# Replacements in a minibinder against a bacterial acetyltransferase

The target is a bacterial acetyltransferase of the CysE/LacA/LpxA/NodL family.

Target sequence: MGDYCAIAANVDCYNVAPITLQTKVAISQRSFLCTASHDISSVLRPLIYSAIRVESHVWVAAEAMIHPGVTLHEGCVVGARAVVLRDVQPWSIVVGSPATVVGIRKVTDKDLLQVPKGEV

Starting binder sequence: GHLTITFTRGEDTVDQEATYEDGDKTVTARARATKEGDKWTAKILSLEPKNVKDVSDFLKFFRRNFRDLISN

Modelled complex:
């Protein structure tokens, strides 16, 4: 139970390329993980596909959008309504559209245990 | 234990593979859902090892997660 992942209601995964989630990932409501290049910056682009990877202990808050090819590295936090265009470094907190780093996640658990086990 | 889940959506399909490692135990499950009209039908493609008594929580999670993915 504690090692599993949680994907909340109405999370949309448009993922013609693979999306990979590791241990204790939490993806909150109405977030959109998109592996195809129908991003907001393109008007007449052909479809391209690039995998998304979400490493352990990552928390994606509500209504975020993750662009194709992005790796969310271990322990990072994506703020609500953030639009993530690039890889997010481990334990970084990113917010905004486009998302930028606003801080570093401070973990108080000695086992790197953090956030919600399995159910988040 | 260590969990990895990979899923891929085709035009009318969703494929999911999950691997769970806990000590000397490794379990891998694969499933596919196919959409026909407005309905999804799902089936398990493989489960290794076939006897999974020691990993019943993993199977509960796997089935629930897959159902949630195709209902979103």
């Amino acid at each position: 139970m504690g090692d599993y992942c949680a994907i909340a209601a109405n999370v949309d995964c448009y993922n013609v390329a693979p999306i990979t989630l590791q241990t204790k990932v939490a993806i909150s409501q109405r977030s959109f993980l998109c592996t195809a290049s129908h991003d907001i910056s393109s008007v007449l682009r052909p479809l391209i596909y690039s995998a998304i990877r979400v490493e352990s202990h990552v928390w994606v808050a509500a209504e975020a959008m993750i662009h194709p090819g992005v790796t969310l590295h271990e322990g990072c936090v994506v703020g609500a309504r953030a639009v993530v265009l690039r890889d997010v470094q481990p334990w970084s907190i990113v917010v905004g559209s486009p998302a930028t780093v606003v801080g570093i996640r401070k973990v108080t658990d000695k086992d790197l245990l953090q956030v919600p086990k399995g159910e988040v | 234990g260590h969990l990895t889940i990979t899923f891929t959506r085709g035009e009318d399909t969703v494929d999911q593979e999950a691997t769970y490692e806990d000590g000397d135990k490794t379990v891998t499950a694969r499933a596919r859902a196919t959409k026909e009209g407005d309905k999804w039908t799902a089936k398990i493609l493989s489960l290794e090892p076939k006897n999974v008594k020691d990993v019943s929580d993993f199977l509960k999670f796997f089935r629930r997660n897959f159902r949630d993915l195709i209902s979103n």

All structures and binding effects described here are computed predictions, not measurements.

## L3W + R9W

Q: In the binder's first strand, Leu3 rests against target Tyr4 and forms backbone hydrogen bonds with Thr23, while Arg9 touches target Asn15 and bonds to it through its backbone. What happens when both become tryptophan?

A: The candidate is predicted to bind more weakly than the start, which remains the incumbent, or best design so far. No reliable bound arrangement emerges. Bulky rings may disturb the strand pairing, though neither replacement is tested alone.

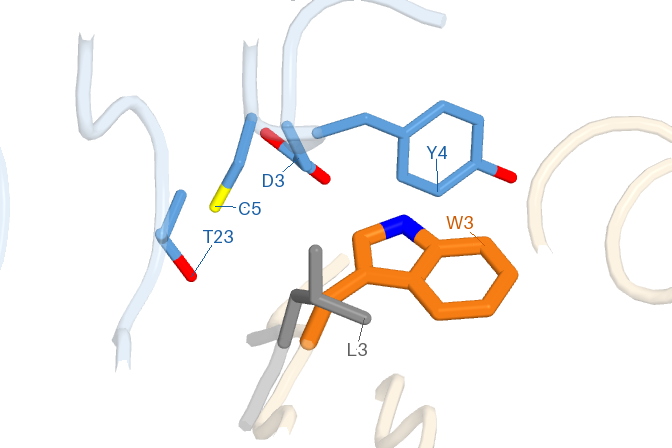
L3W laid onto the earlier design's pose, with the old side chain gray, the new one orange, and target Asp3, Tyr4, Cys5 and Thr23 blue. Each close-up shows one of several predicted models, with close polar atoms joined by dashes; the discussion ignores those that don't recur across predictions.

## F58Y

Q: Phe58, in the binder's helix, hydrogen-bonds to target Tyr4 through its backbone. Does adding tyrosine's hydroxyl matter?

A: F58Y is predicted to be deleterious. The binder cannot be placed with confidence, so one can only suggest that the polar hydroxyl lacks room or a partner.

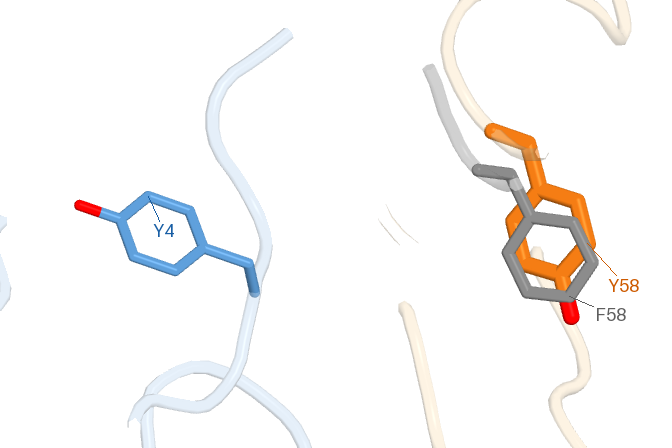
F58Y beside target Tyr4.

## T6H

Q: Thr6, in the binder's first strand, hydrogen-bonds to target Thr20. How does histidine fare here?

A: This candidate is predicted to bind more weakly, and its placement is uncertain. Histidine can also form hydrogen bonds, but may lack the short reach and strand preference that suit threonine to this spot.

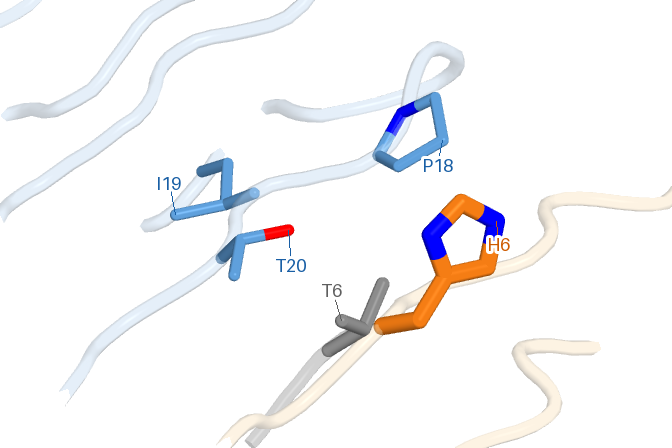
T6H laid onto the earlier design's pose, near target Pro18, Ile19 and Thr20.

## R9I

Q: Binder Arg9 meets target Asn15 through both packing and backbone bonds. What if it becomes isoleucine?

A: The replacement is predicted to be deleterious, leaving no trustworthy complex to inspect. A branched hydrocarbon may suit the polar surroundings less well than flexible arginine.

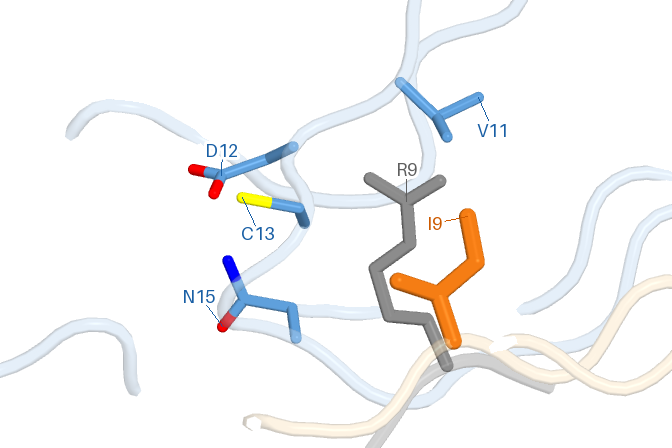
R9I with target Val11, Asp12, Cys13 and Asn15.

## T6F + T8Y

Q: Binder Thr6 bonds to target Thr20, and Thr8 on the same strand only grazes target Asn15 through Pro18. What do phenylalanine at 6 and tyrosine at 8 do?

A: Together they are predicted to be deleterious, and the binding geometry is unresolved. Phenylalanine cannot reproduce threonine's side-chain hydrogen bond, but either ring could be responsible.

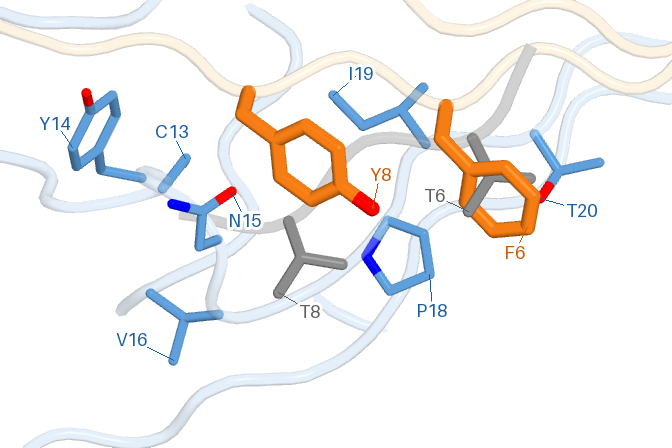
T6F + T8Y near target Asn15, Val16, Pro18 and Thr20.

## G10T

Q: Gly10, late in the binder's first strand, has no persistent contact with the target. What follows when it becomes threonine?

A: The candidate is predicted to bind far more tightly and becomes the incumbent. Thr10 sits against target Val16 and binder Thr8 settles onto target Pro18, although binder Phe7 stops packing against target Asn15. Threonine probably supplies contact surface while steadying a strand that glycine leaves flexible.

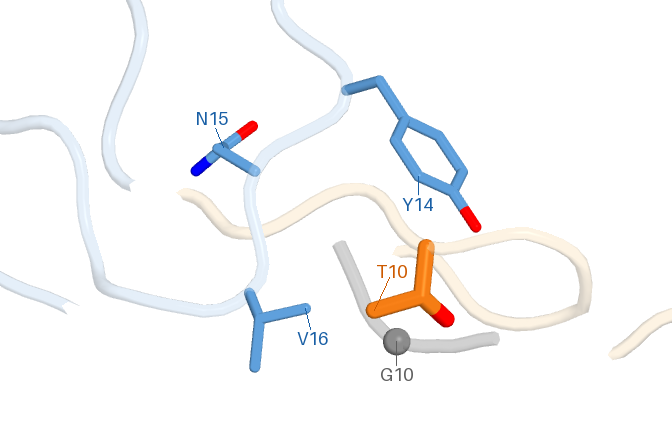
G10T with target Tyr14, Asn15 and Val16.

## K60R

Q: Lys60, in the binder's helix, makes no lasting target contact. Does exchanging it for arginine, also positively charged, change anything?

A: K60R is predicted to be strongly deleterious, so the incumbent stands. Arginine makes no lasting contact either, and the interface offers no explanation.

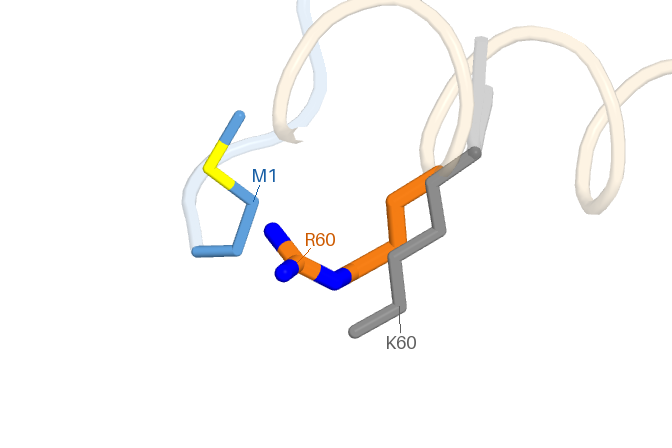
K60R with target Met1.

## I5L + K60R

Q: Ile5, in the binder's first strand, leans on target Leu21 and pairs with its backbone, while binder Lys60 has no steady partner. What if leucine at 5 accompanies arginine at 60?

A: The pair is predicted to be beneficial, and both replacements are carried forward. Leu5 keeps the backbone bond but loses the packing with Leu21. Binder Leu3 now reaches target Cys5, and binder Phe7 again rests on target Asn15. Since K60R alone is unfavorable, the gain points to I5L, whose different branching may let neighboring side chains settle.

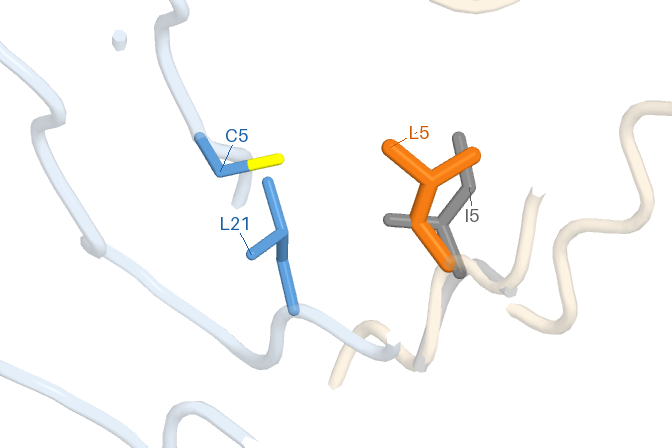
I5L with target Cys5 and Leu21.

## T8S

Q: Binder Thr8 now lies against target Pro18. Serine keeps its hydroxyl and drops its methyl group. What is the effect?

A: This candidate is predicted to bind far more weakly. Ser8 merely brushes the target, binder Arg9 loses a hydrogen bond to target Asn15, and binder Thr10 leaves target Val16. The methyl probably fits against the proline ring and helps seat this whole stretch.

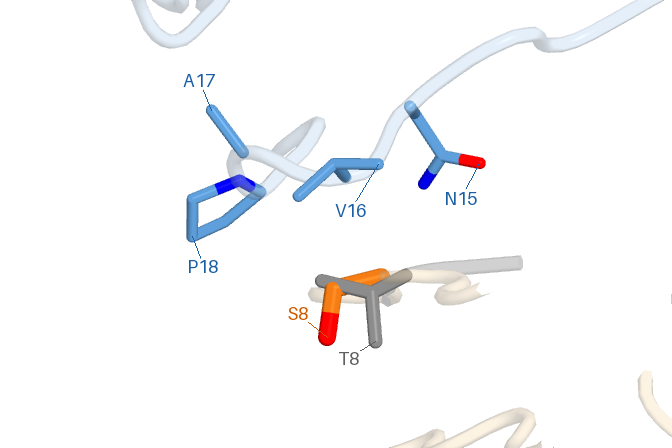
T8S with target Asn15, Val16, Ala17 and Pro18.

## L3G + Y20E

Q: Binder Leu3 touches target Tyr4 and Cys5 and pairs with Thr23. Tyr20, on the binder's second strand, covers target Asp3 and Tyr4 and hydrogen-bonds to Asp3. How do glycine at 3 and glutamate at 20 compare?

A: The combination is predicted to be strongly deleterious, with no dependable docking. Lost hydrophobic packing and repulsion between glutamate and target Asp3 are both plausible causes, and cannot be separated here.

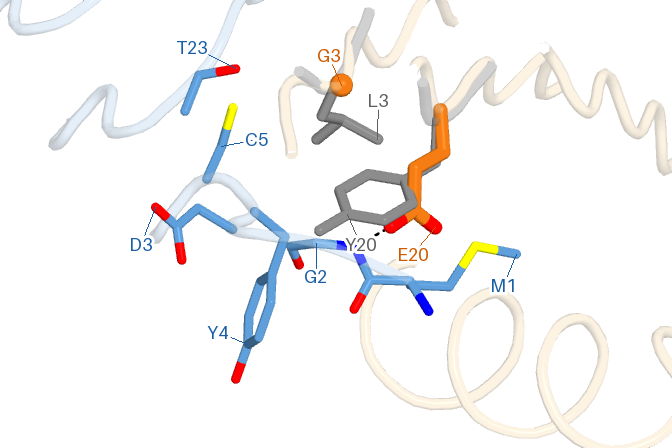
L3G + Y20E near target Asp3, Tyr4, Cys5 and Thr23.

## T10M

Q: Binder Thr10 contacts target Val16. What does the longer methionine do in its place?

A: T10M is predicted to be neutral, and threonine stays. Met10 also touches Val16, while binder Phe7 loses its packing with target Asn15. Having a side chain here may matter more than its exact shape.

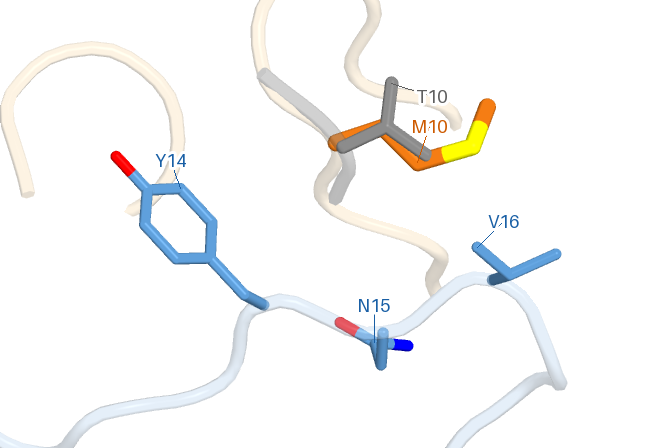
T10M with target Tyr14, Asn15 and Val16.

## R9L + F61W

Q: Binder Arg9 bonds to target Asn15 through its backbone, and Phe61 in the binder's helix presses against target Tyr4 and Cys5. What if they become leucine and tryptophan, respectively?

A: The candidate is predicted to bind more weakly. Leu9 preserves the backbone bonds, and Trp61 stays on Tyr4 but trades packing with Cys5 for a hydrogen bond to its backbone. Binder Leu5 gains packing with target Leu21, while binder Phe7 loses it with Asn15. The cost could come from tryptophan's bulk or from losing the positive side chain at 9.

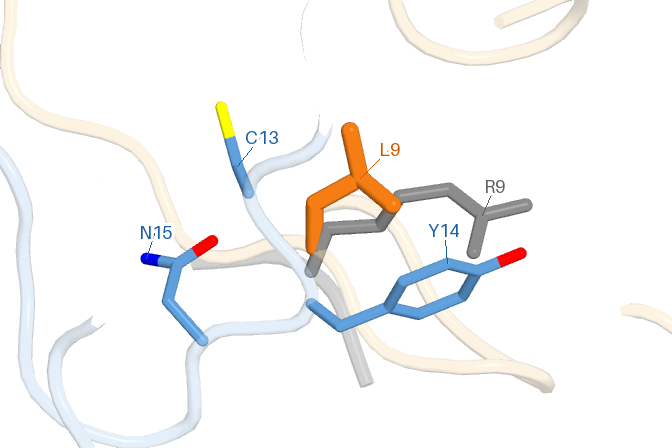
R9L with target Cys13, Tyr14 and Asn15.

## L5I + F7M

Q: Binder Leu5 pairs with the backbone of target Leu21. Binder Phe7 nestles among target Ile7, Cys13, Asn15, Ile19 and Leu21. What results from isoleucine at 5 and methionine at 7?

A: This pair is predicted to bind far more weakly, without a credible bound position. Methionine may fill the pocket less well than a flat ring. However, L5I also recreates the unfavorable combination of Ile5 and Arg60, so F7M cannot be singled out.

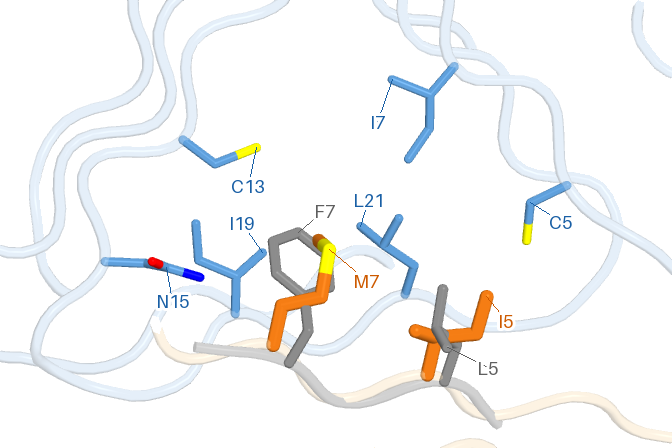
L5I + F7M with target Cys5, Ile7, Cys13, Asn15, Ile19 and Leu21.

## F66L

Q: Phe66, in the binder's helix, has no consistent target contact. What happens with the smaller leucine?

A: F66L is predicted to be beneficial and joins the incumbent. Leu66 also lacks a steady target partner, but the binder's terminal Asn72 gains a hydrogen bond to the backbone of target Asn10. The effect seems indirect, perhaps a shift in how the helix sits.

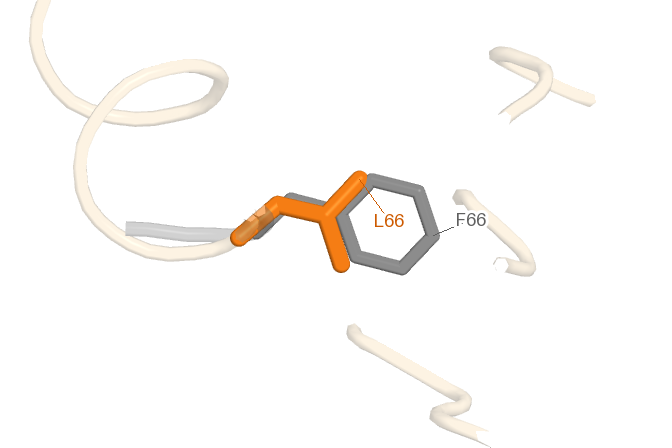
F66L, with no target residue close enough to be drawn.

## L69F

Q: Leu69, in the binder's helix, lightly touches target Ile7. How does the larger phenylalanine fare?

A: The candidate is predicted to bind far more weakly. Phe69 reaches target Cys13, but binder Leu5, Phe7 and Thr8 lose their packing with target Cys5, Cys13 and Pro18, respectively. The new ring seems to compete with Phe7 and unsettle the strand.

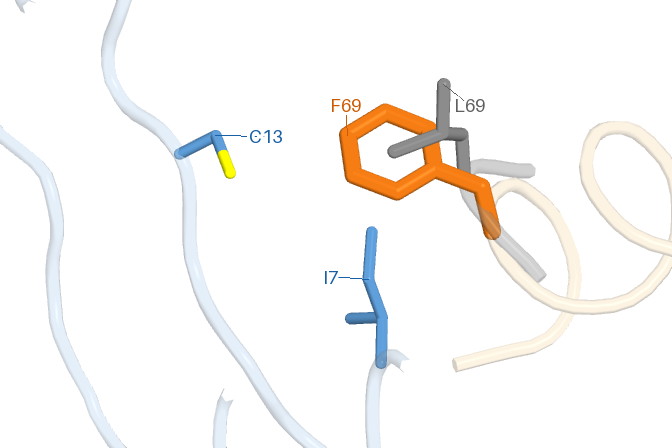
L69F with target Ile7 and Cys13.

## R9K + E11P

Q: Binder Arg9 makes backbone bonds with target Asn15, and Glu11, in the following loop, skims target Tyr14. What do lysine at 9 and proline at 11 bring?

A: They are predicted to be neutral together, and neither is kept. Lys9 retains the backbone bonds and Pro11 rests on Tyr14. Both replacements may be mild, or their effects may cancel.

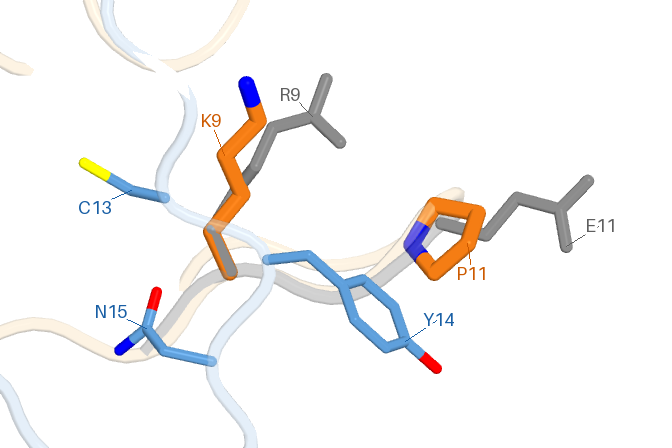
R9K + E11P with target Cys13, Tyr14 and Asn15.

## I5L + G10T + K60R + F66L

The best design overall carries these four replacements. It is predicted to bind far more tightly than the start, with a confidently modelled interface.

Final binder sequence: GHLTLTFTRTEDTVDQEATYEDGDKTVTARARATKEGDKWTAKILSLEPKNVKDVSDFLRFFRRNLRDLISN

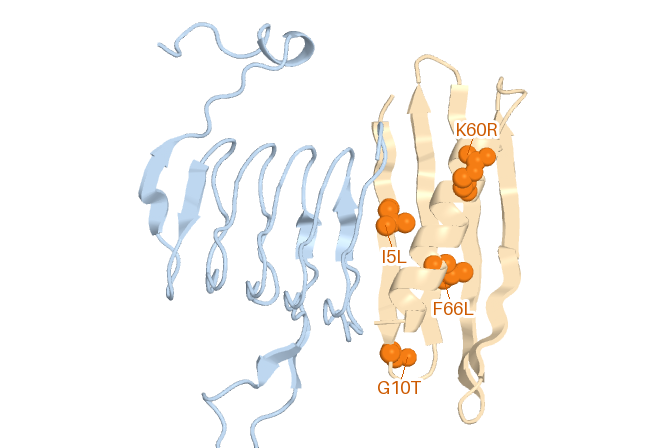
The final complex, with the target pale blue, the binder pale orange and side chains that differ from the start as orange spheres.

## What this target wants from a binder

The predictions favor a binder strand whose backbone at positions 3, 5, 7 and 9 pairs with target Thr23, Leu21, Ile19 and Asn15. Its side chains are leucine at 3 and 5, phenylalanine in the largely hydrophobic pocket at 7, and probably a long, positive residue at 9. Threonine suits 6 for its hydrogen bond and 8 for its methyl. Position 10 favors threonine or methionine over glycine, perhaps for strand stability, since the contact with target Val16 is not a steady feature of the final model.

Beside the strand, binder Tyr20, Phe58 and Phe61 gather around target Tyr4, while binder Asn72 bonds to the backbone of target Ala8, Asn10 and Val11. In the helix, leucine is favored over phenylalanine at both 66 and 69.

The predictions also argue against histidine at 6, serine at 8, isoleucine at 9, tyrosine at 58, and Arg60 combined with Ile5. Added bulk is best avoided wherever it would displace the strand's existing packing.